A binder for this site on the DUF3310 domain-containing protein from Pseudomonadota had to cover a largely hydrophobic helical surface while accommodating an adjoining loop that carried both acidic and basic side chains.

Target sequence: MTETNNGGPAFPSITEGEIAKWAGMTKIGPIAHPGMSLRDYFAGQALAGWLASFPPDCGVKAKQCAELAYELADAMIAAGKGGDA

Starting minibinder, 78 residues: SMSLKEQLKQLIPNALRFVKRTLGFSKKQLRLAKKEFKKAMKAFLKANKDKVGKPPSKDLLQDFQFELMKAVIEVAKQ

The two are predicted to dock like this:
């Protein structure tokens, strides 16, 4: 589980952290982080590929480009799941 | 230098490269994407007739790139 501001770990990892708390006692143990979602991965790949495909002087409005990259990621996920069109 | 239409036309191959190399579109999807990109260019030129005789701004080219991405998304949904 990630906080939110930086999107959390990009890759699966295991860290140590609080896994239980009872009567004021805290147990520390391994916390698994699944890494980035498939949606985040597809959006990142789409964004990088899109920007790389155009001359650098064409410019890109970053917020709008990110929004469309995630829309594309969602479409790809739907198609990959045997897609309800 | 180049007119609005000529500059928009030059971006279509870039968008086709993206869908082929990054997204792995099939031959069928590439034909659909090319059709949709040309359709998007025609609509964009119509919507921006007042700018056709002028060199395009970076902002205008960015707007067309967004229209191309919307077309990519539509093909990906099919």
């Amino acid at each position: 589980m990630t906080e939110t501001n930086n999107g959390g770990p990009a890759f699966p990892s295991i860290t140590e952290g609080e896994i239980a708390k009872w009567a004021g006692m805290t147990k520390i143990g391994p916390i698994a982080h699944p890494g980035m979602s498939l949606r985040d991965y597809f959006a990142g790949q789409a964004l990088a590929g899109w920007l790389a495909s155009f001359p650098p002087d064409c410019g890109v409005k970053a917020k709008q480009c990110a929004e469309l990259a995630y829309e594309l990621a969602d479409a790809m996920i739907a198609a990959g799941k045997g897609g309800d069109a | 230098s180049m007119s609005l239409k000529e500059q928009l036309k030059q971006l279509i191959p870039n968008a086709l490269r993206f869908v082929k190399r990054t997204l792995g579109f099939s031959k069928k999807q590439l034909r659909l994407a090319k059709k949709e990109f040309k359709k998007a260019m025609k609509a964009f030129l119509k919507a921006n007739k007042d700018k056709v005789g002028k060199p395009p701004s970076k902002d205008l080219l960015q707007d067309f790139q967004f229209e191309l991405m919307k077309a990519v998304i539509e093909v990906a949904k099919q």

The binder met the target through its first and third helices. All structures were computed, and each effect was judged from a model's assessment of the interface, with nothing measured in a laboratory. Each candidate was made from the best design at that point, called the parent, which was replaced only when predicted binding improved.

## Candidate 1: Ile73 to Glu

Ile73, on the binder's third helix, lay against target Leu68, Glu71 and Leu72. In the model, the swap to Glu appeared to weaken binding. No reliable bound arrangement emerged, but a carboxylate probably suited neither the leucines nor the nearby acid.

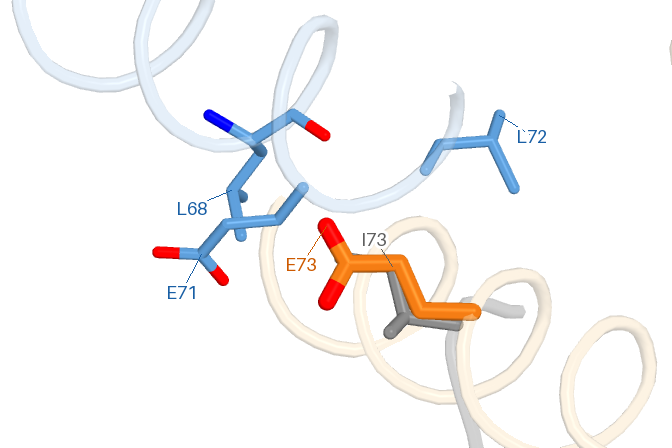
Ile73 to Glu beside target Leu68, Glu71 and Leu72, with the old side chain gray, the new one orange and target residues blue. These views use one predicted model apiece and draw its polar contacts as dashes; the text counts only contacts that most of the models share.

## Candidate 2: Asp63 to Ile

Binder Asp63, on the same helix, formed a salt bridge with target Lys61. With Ile there, predicted recognition was about equal to the parent's. Ile63 made no lasting contact, suggesting that the bridge contributed little.

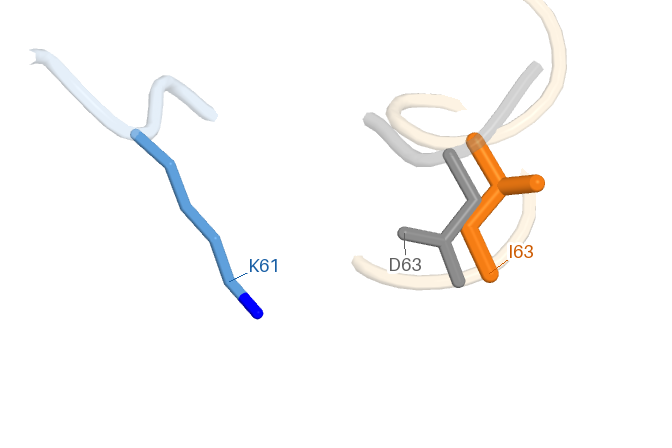
Asp63 to Ile beside target Lys61.

## Candidate 3: Val72 to Phe

Val72 of the binder's third helix touched target Leu72. Set against the parent, the Phe variant was predicted to bind less well. The model could not place it confidently; the ring may have been too bulky.

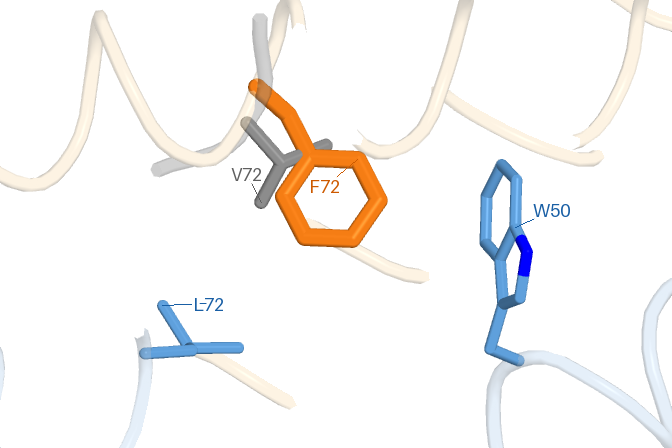
Val72 to Phe with target Trp50 and Leu72.

## Candidate 4: Asn14 to Leu

Asn14, on the binder's first helix, touched target Ser53 and Phe54 and hydrogen-bonded to the Ser53 backbone. The swap to Leu left modelled binding essentially unchanged. Leu14 kept only the Phe54 contact, and binder Asp63 lost its salt bridge, so neither polar interaction seemed essential.

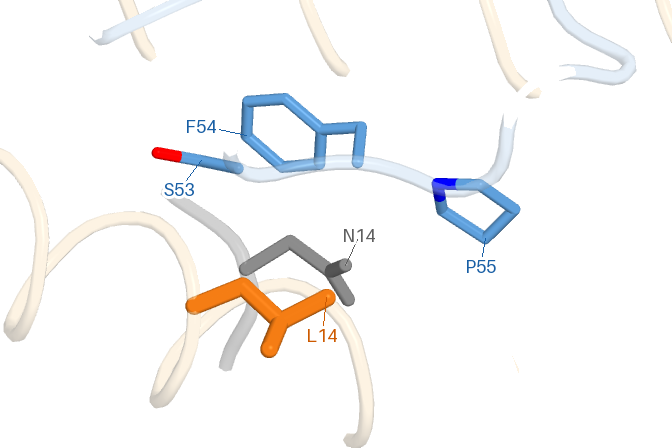
Asn14 to Leu near target Ser53, Phe54 and Pro55.

## Candidate 5: Met69 to Phe

Met69, on the binder's third helix, sat among target Trp50, Leu68 and Leu72. In the Phe variant, predicted recognition improved, and this became the parent. Phe69 retained those neighbors and reached target Ala69, probably because a rigid aromatic ring filled the hydrophobic hollow more completely.

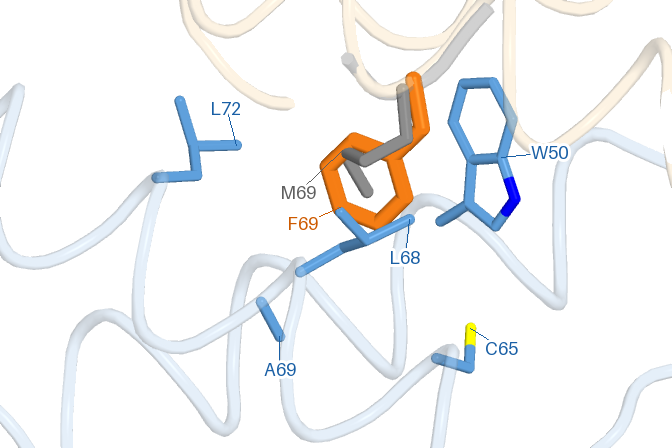
Met69 to Phe among target Trp50, Cys65, Leu68, Ala69 and Leu72.

## Candidate 6: Leu68 to Phe

The binder's own Leu68 rested on target Trp50. Relative to the parent, the swap to Phe was computed to be far worse. No dependable complex was obtained, and crowding beside the tryptophan was one plausible cause.

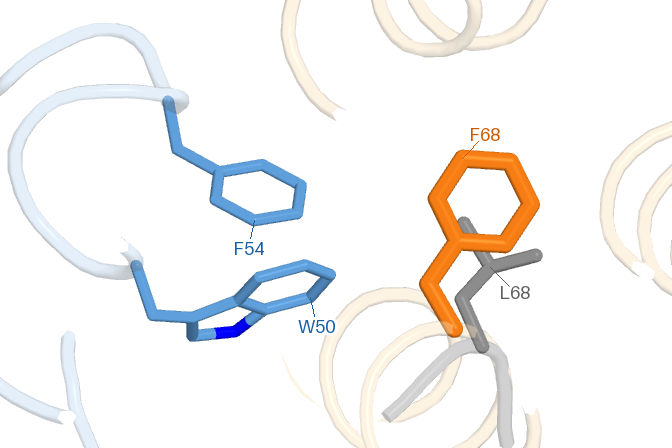
Binder Leu68 to Phe beside target Trp50 and Phe54.

## Candidate 7: Gln62 to His

In the starting design, Gln62 of the binder's third helix lay along target loop residues Gly59, Val60 and Lys61. In the model, His appeared to make binding neither better nor worse. His62 instead hydrogen-bonded to target Asp57, and binder Lys70 met target Leu68, perhaps an even exchange of contacts.

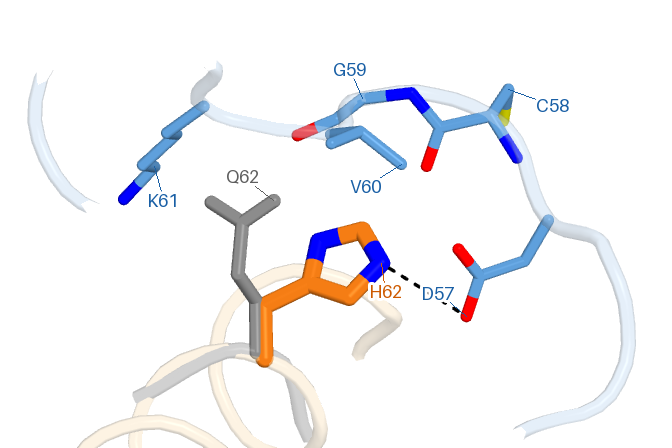
Gln62 to His along the target loop from Asp57 to Lys61.

## Candidate 8: Val72 to Asn

Binder Val72, the neighbor of target Leu72, was changed to Asn. Predicted recognition was far poorer than in the parent. The binding geometry was uncertain, but burying an amide without hydrogen-bond partners would be costly. Together with the Phe result, this suggested a need for a compact, nonpolar residue.

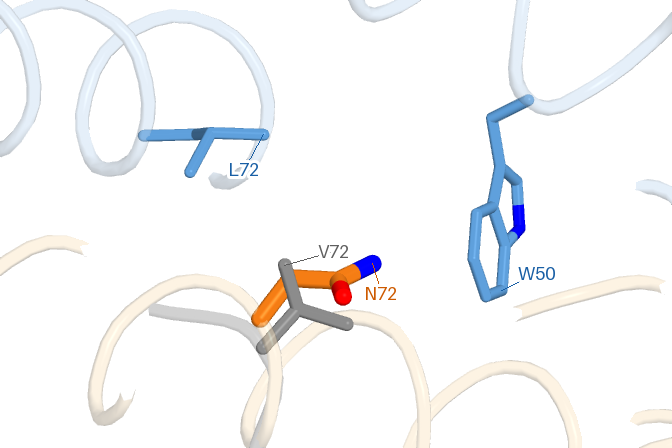
Val72 to Asn with target Trp50 and Leu72.

## Candidate 9: Ala15 to Leu and Phe69 to Val

Ala15, on the binder's first helix, touched target Trp50, while binder Phe69 contacted target Trp50, Leu68, Ala69 and Leu72. Against the parent, the double swap was predicted to be much worse. It gave no trustworthy bound structure. Leu15 may have crowded the tryptophan and Val69 may have left a cavity, but their effects could not be separated.

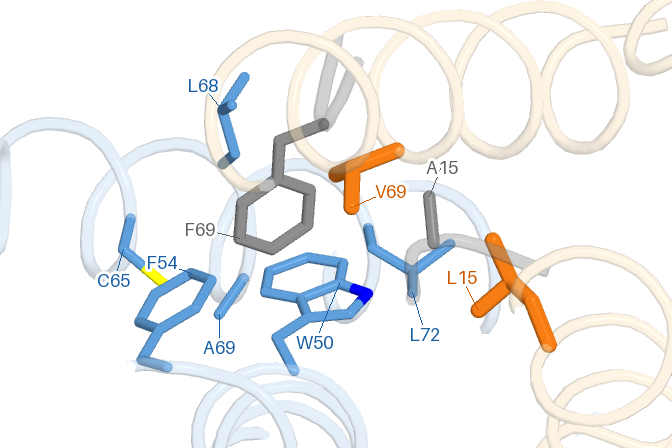
Ala15 to Leu and Phe69 to Val around target Trp50, Phe54, Leu68 and Leu72.

## Candidate 10: Gln62 to Ala and Ile73 to Val

Binder Gln62 touched target Gly59, Val60 and Lys61, and binder Ile73 touched target Leu68 and Leu72. Shortening both appeared to strengthen modelled binding, and the pair was carried forward.

Ala62 kept target Gly59 and Val60, while Val73 kept both leucines and added target Glu71. Binder Lys58 gained contact with target Asp57 and a backbone-to-backbone hydrogen bond with target Gly59. Binder Leu11 reached target Cys58, although binder Thr22 left target Gly49. Smaller side chains may have allowed a closer approach to the loop, but neither swap could be credited alone.

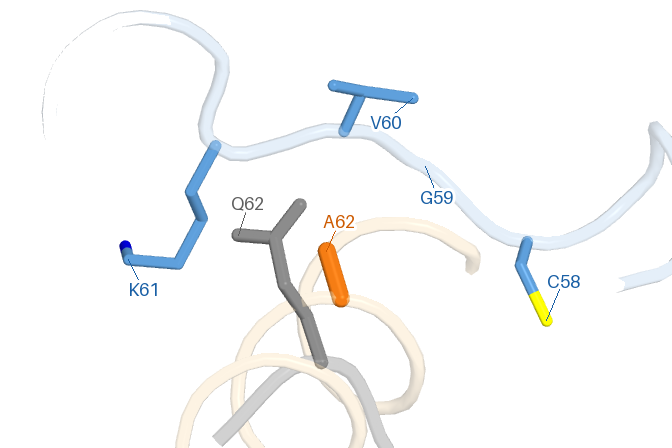
Gln62 to Ala beside target Cys58, Gly59, Val60 and Lys61.

## Candidate 11: Glu74 to Lys

Glu74, on the binder's third helix, had no persistent contact with the target. In the Lys variant, predicted recognition roughly matched the parent's. Lys74 also found no partner, which probably explained why reversing the charge mattered so little.

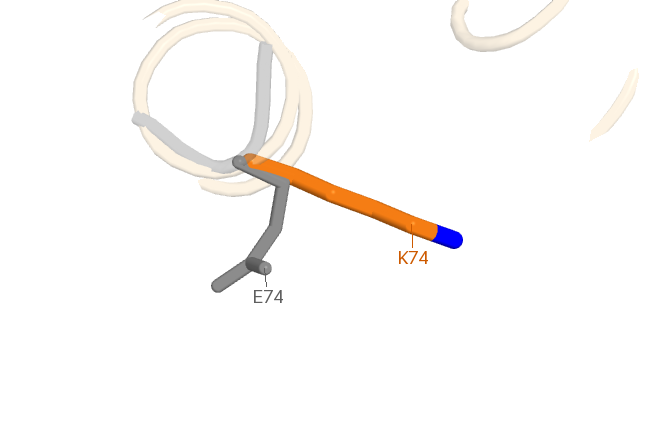
Glu74 to Lys, with no target residue close enough to draw.

## Candidate 12: Asn14 to Pro

Binder Asn14 still touched target Ser53 and Phe54 and hydrogen-bonded to the Ser53 backbone. Compared with the parent, the Pro variant was computed to be about equivalent. Pro14 touched both residues without the hydrogen bond, and binder Leu61 lost contact with target Cys58. The position again seemed tolerant, even of a residue that often disrupts helices.

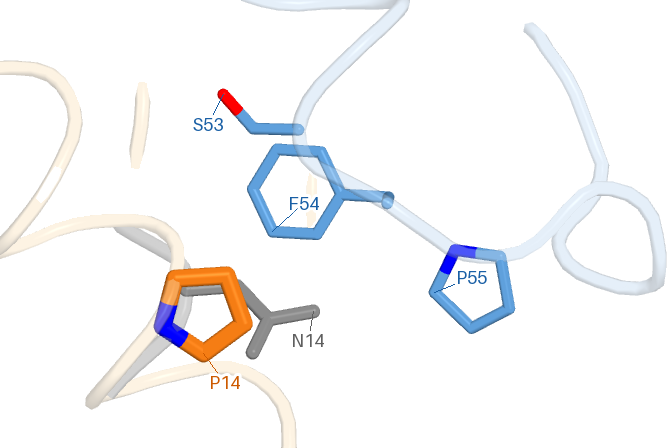
Asn14 to Pro near target Ser53, Phe54 and Pro55.

## Candidate 13: Gln7 to Arg

Gln7, early in the binder's first helix, made no stable contact with the target. In the model, the swap to Arg appeared to improve binding, giving a new parent. Arg7 formed a salt bridge with target Asp57, and binder Lys58 gained packing against target Cys58 and Gly59. The longer, positively charged side chain probably helped secure the loop.

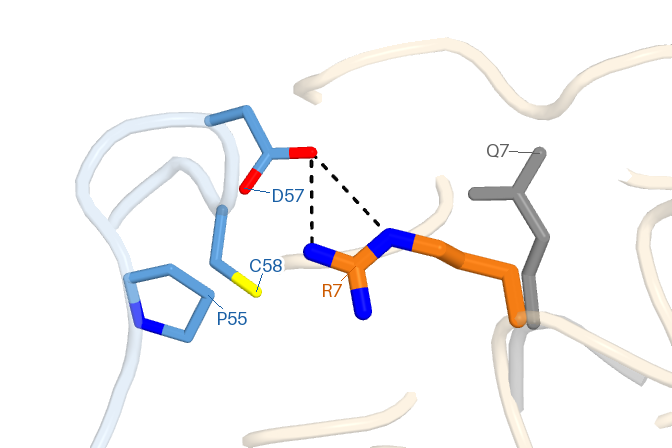
Gln7 to Arg beside target Pro55, Asp57 and Cys58.

## Candidate 14: Phe18 to Leu and Lys70 to Met

Phe18, on the binder's first helix, covered target Ala46, Gly49 and Trp50, and Lys70, on its third, touched target Leu68. With both swapped, predicted recognition fell far below the parent's. Leu18 lost target Ala46, whereas Met70 kept the leucine contact. Losing the ring was the likelier cause, although this candidate did not isolate it.

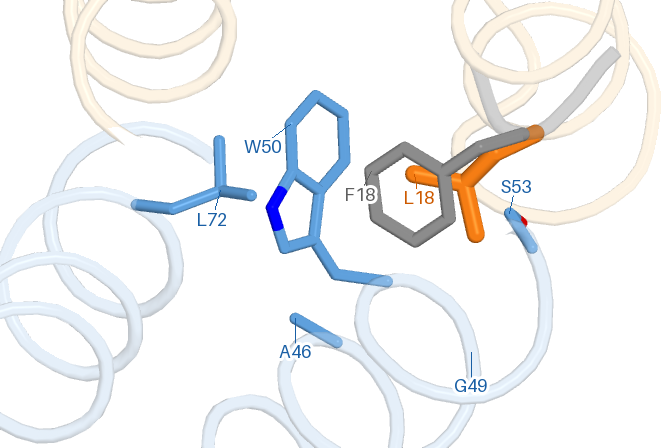
Phe18 to Leu with target Ala46, Gly49, Trp50, Ser53 and Leu72.

## Candidate 15: Ala15 to Ser and Phe69 to Ile

Binder Ala15 and Phe69 both touched target Trp50, with Phe69 also meeting target Cys65, Leu68, Ala69 and Leu72. Set against the parent, this pair of swaps was predicted to be far worse. Ser15 stayed on the tryptophan, but Ile69 retained only target Trp50 and Leu68. Binder Gln65 gained a hydrogen bond to target Trp50, and binder Asn14 gained packing on target Ser53. An underfilled hollow, a buried hydroxyl or both may have outweighed these additions.

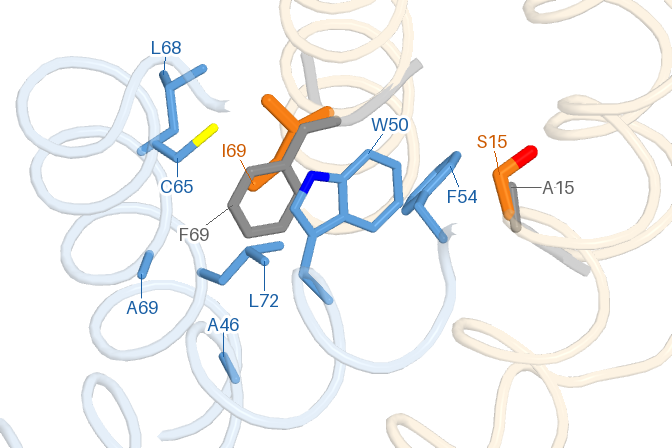
Ala15 to Ser and Phe69 to Ile among target Trp50, Cys65, Leu68, Ala69 and Leu72.

## Candidate 16: Phe18 to Arg

Binder Phe18, lying over target Ala46, Gly49 and Trp50, was here swapped alone. Arg appeared to leave modelled binding much weaker. Arg18 touched only target Gly49 and Ser53. Binder Leu23 gained target Ala46, but binder Leu11 lost target Cys58, and binder Asn14 lost its hydrogen bond and its contact with target Phe54. A flexible, charged chain was probably a poor substitute for a flat ring on this nonpolar patch.

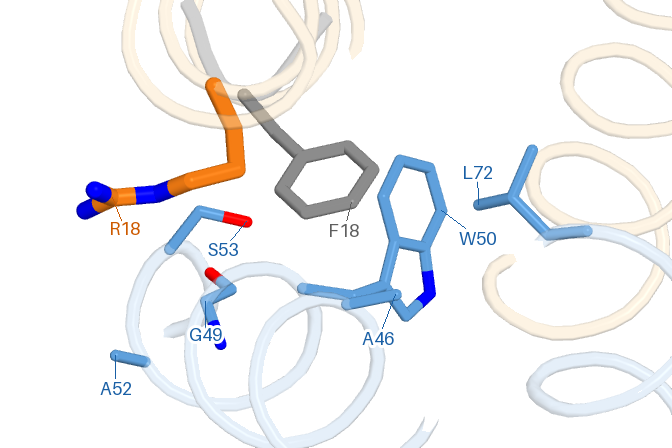
Phe18 to Arg with target Ala46, Gly49, Trp50 and Ser53.

## The resulting design and the target's preferences

Candidate 13 was the best overall, combining Gln7 to Arg, Gln62 to Ala, Met69 to Phe and Ile73 to Val. It was predicted to bind far better than the starting design, with a confidently modelled interface.

Final sequence: SMSLKERLKQLIPNALRFVKRTLGFSKKQLRLAKKEFKKAMKAFLKANKDKVGKPPSKDLLADFQFELFKAVVEVAKQ

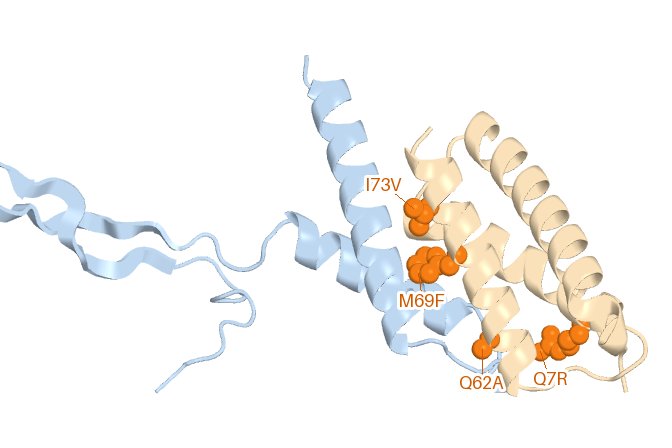
The whole final complex, with the target pale blue, the binder pale orange and side chains that differ from the start as orange spheres.

The predictions favored a closely fitted hydrophobic core around target Trp50, Leu68 and Leu72. On the binder, this meant aromatic rings at positions 18 and 69, Leu at 68 and compact nonpolar residues at 72 and 73. Ala was retained at 15, though it was never varied alone. At the target loop, they favored Arg at binder position 7 to pair with target Asp57, and Ala at 62, which was tested only alongside Val73. Binder positions 14, 63 and 74 tolerated the swaps tried.

The predictions argued against larger rings at binder positions 68 and 72, polar or charged residues at 18, 72 and 73, and shrinking residue 69 while enlarging residue 15.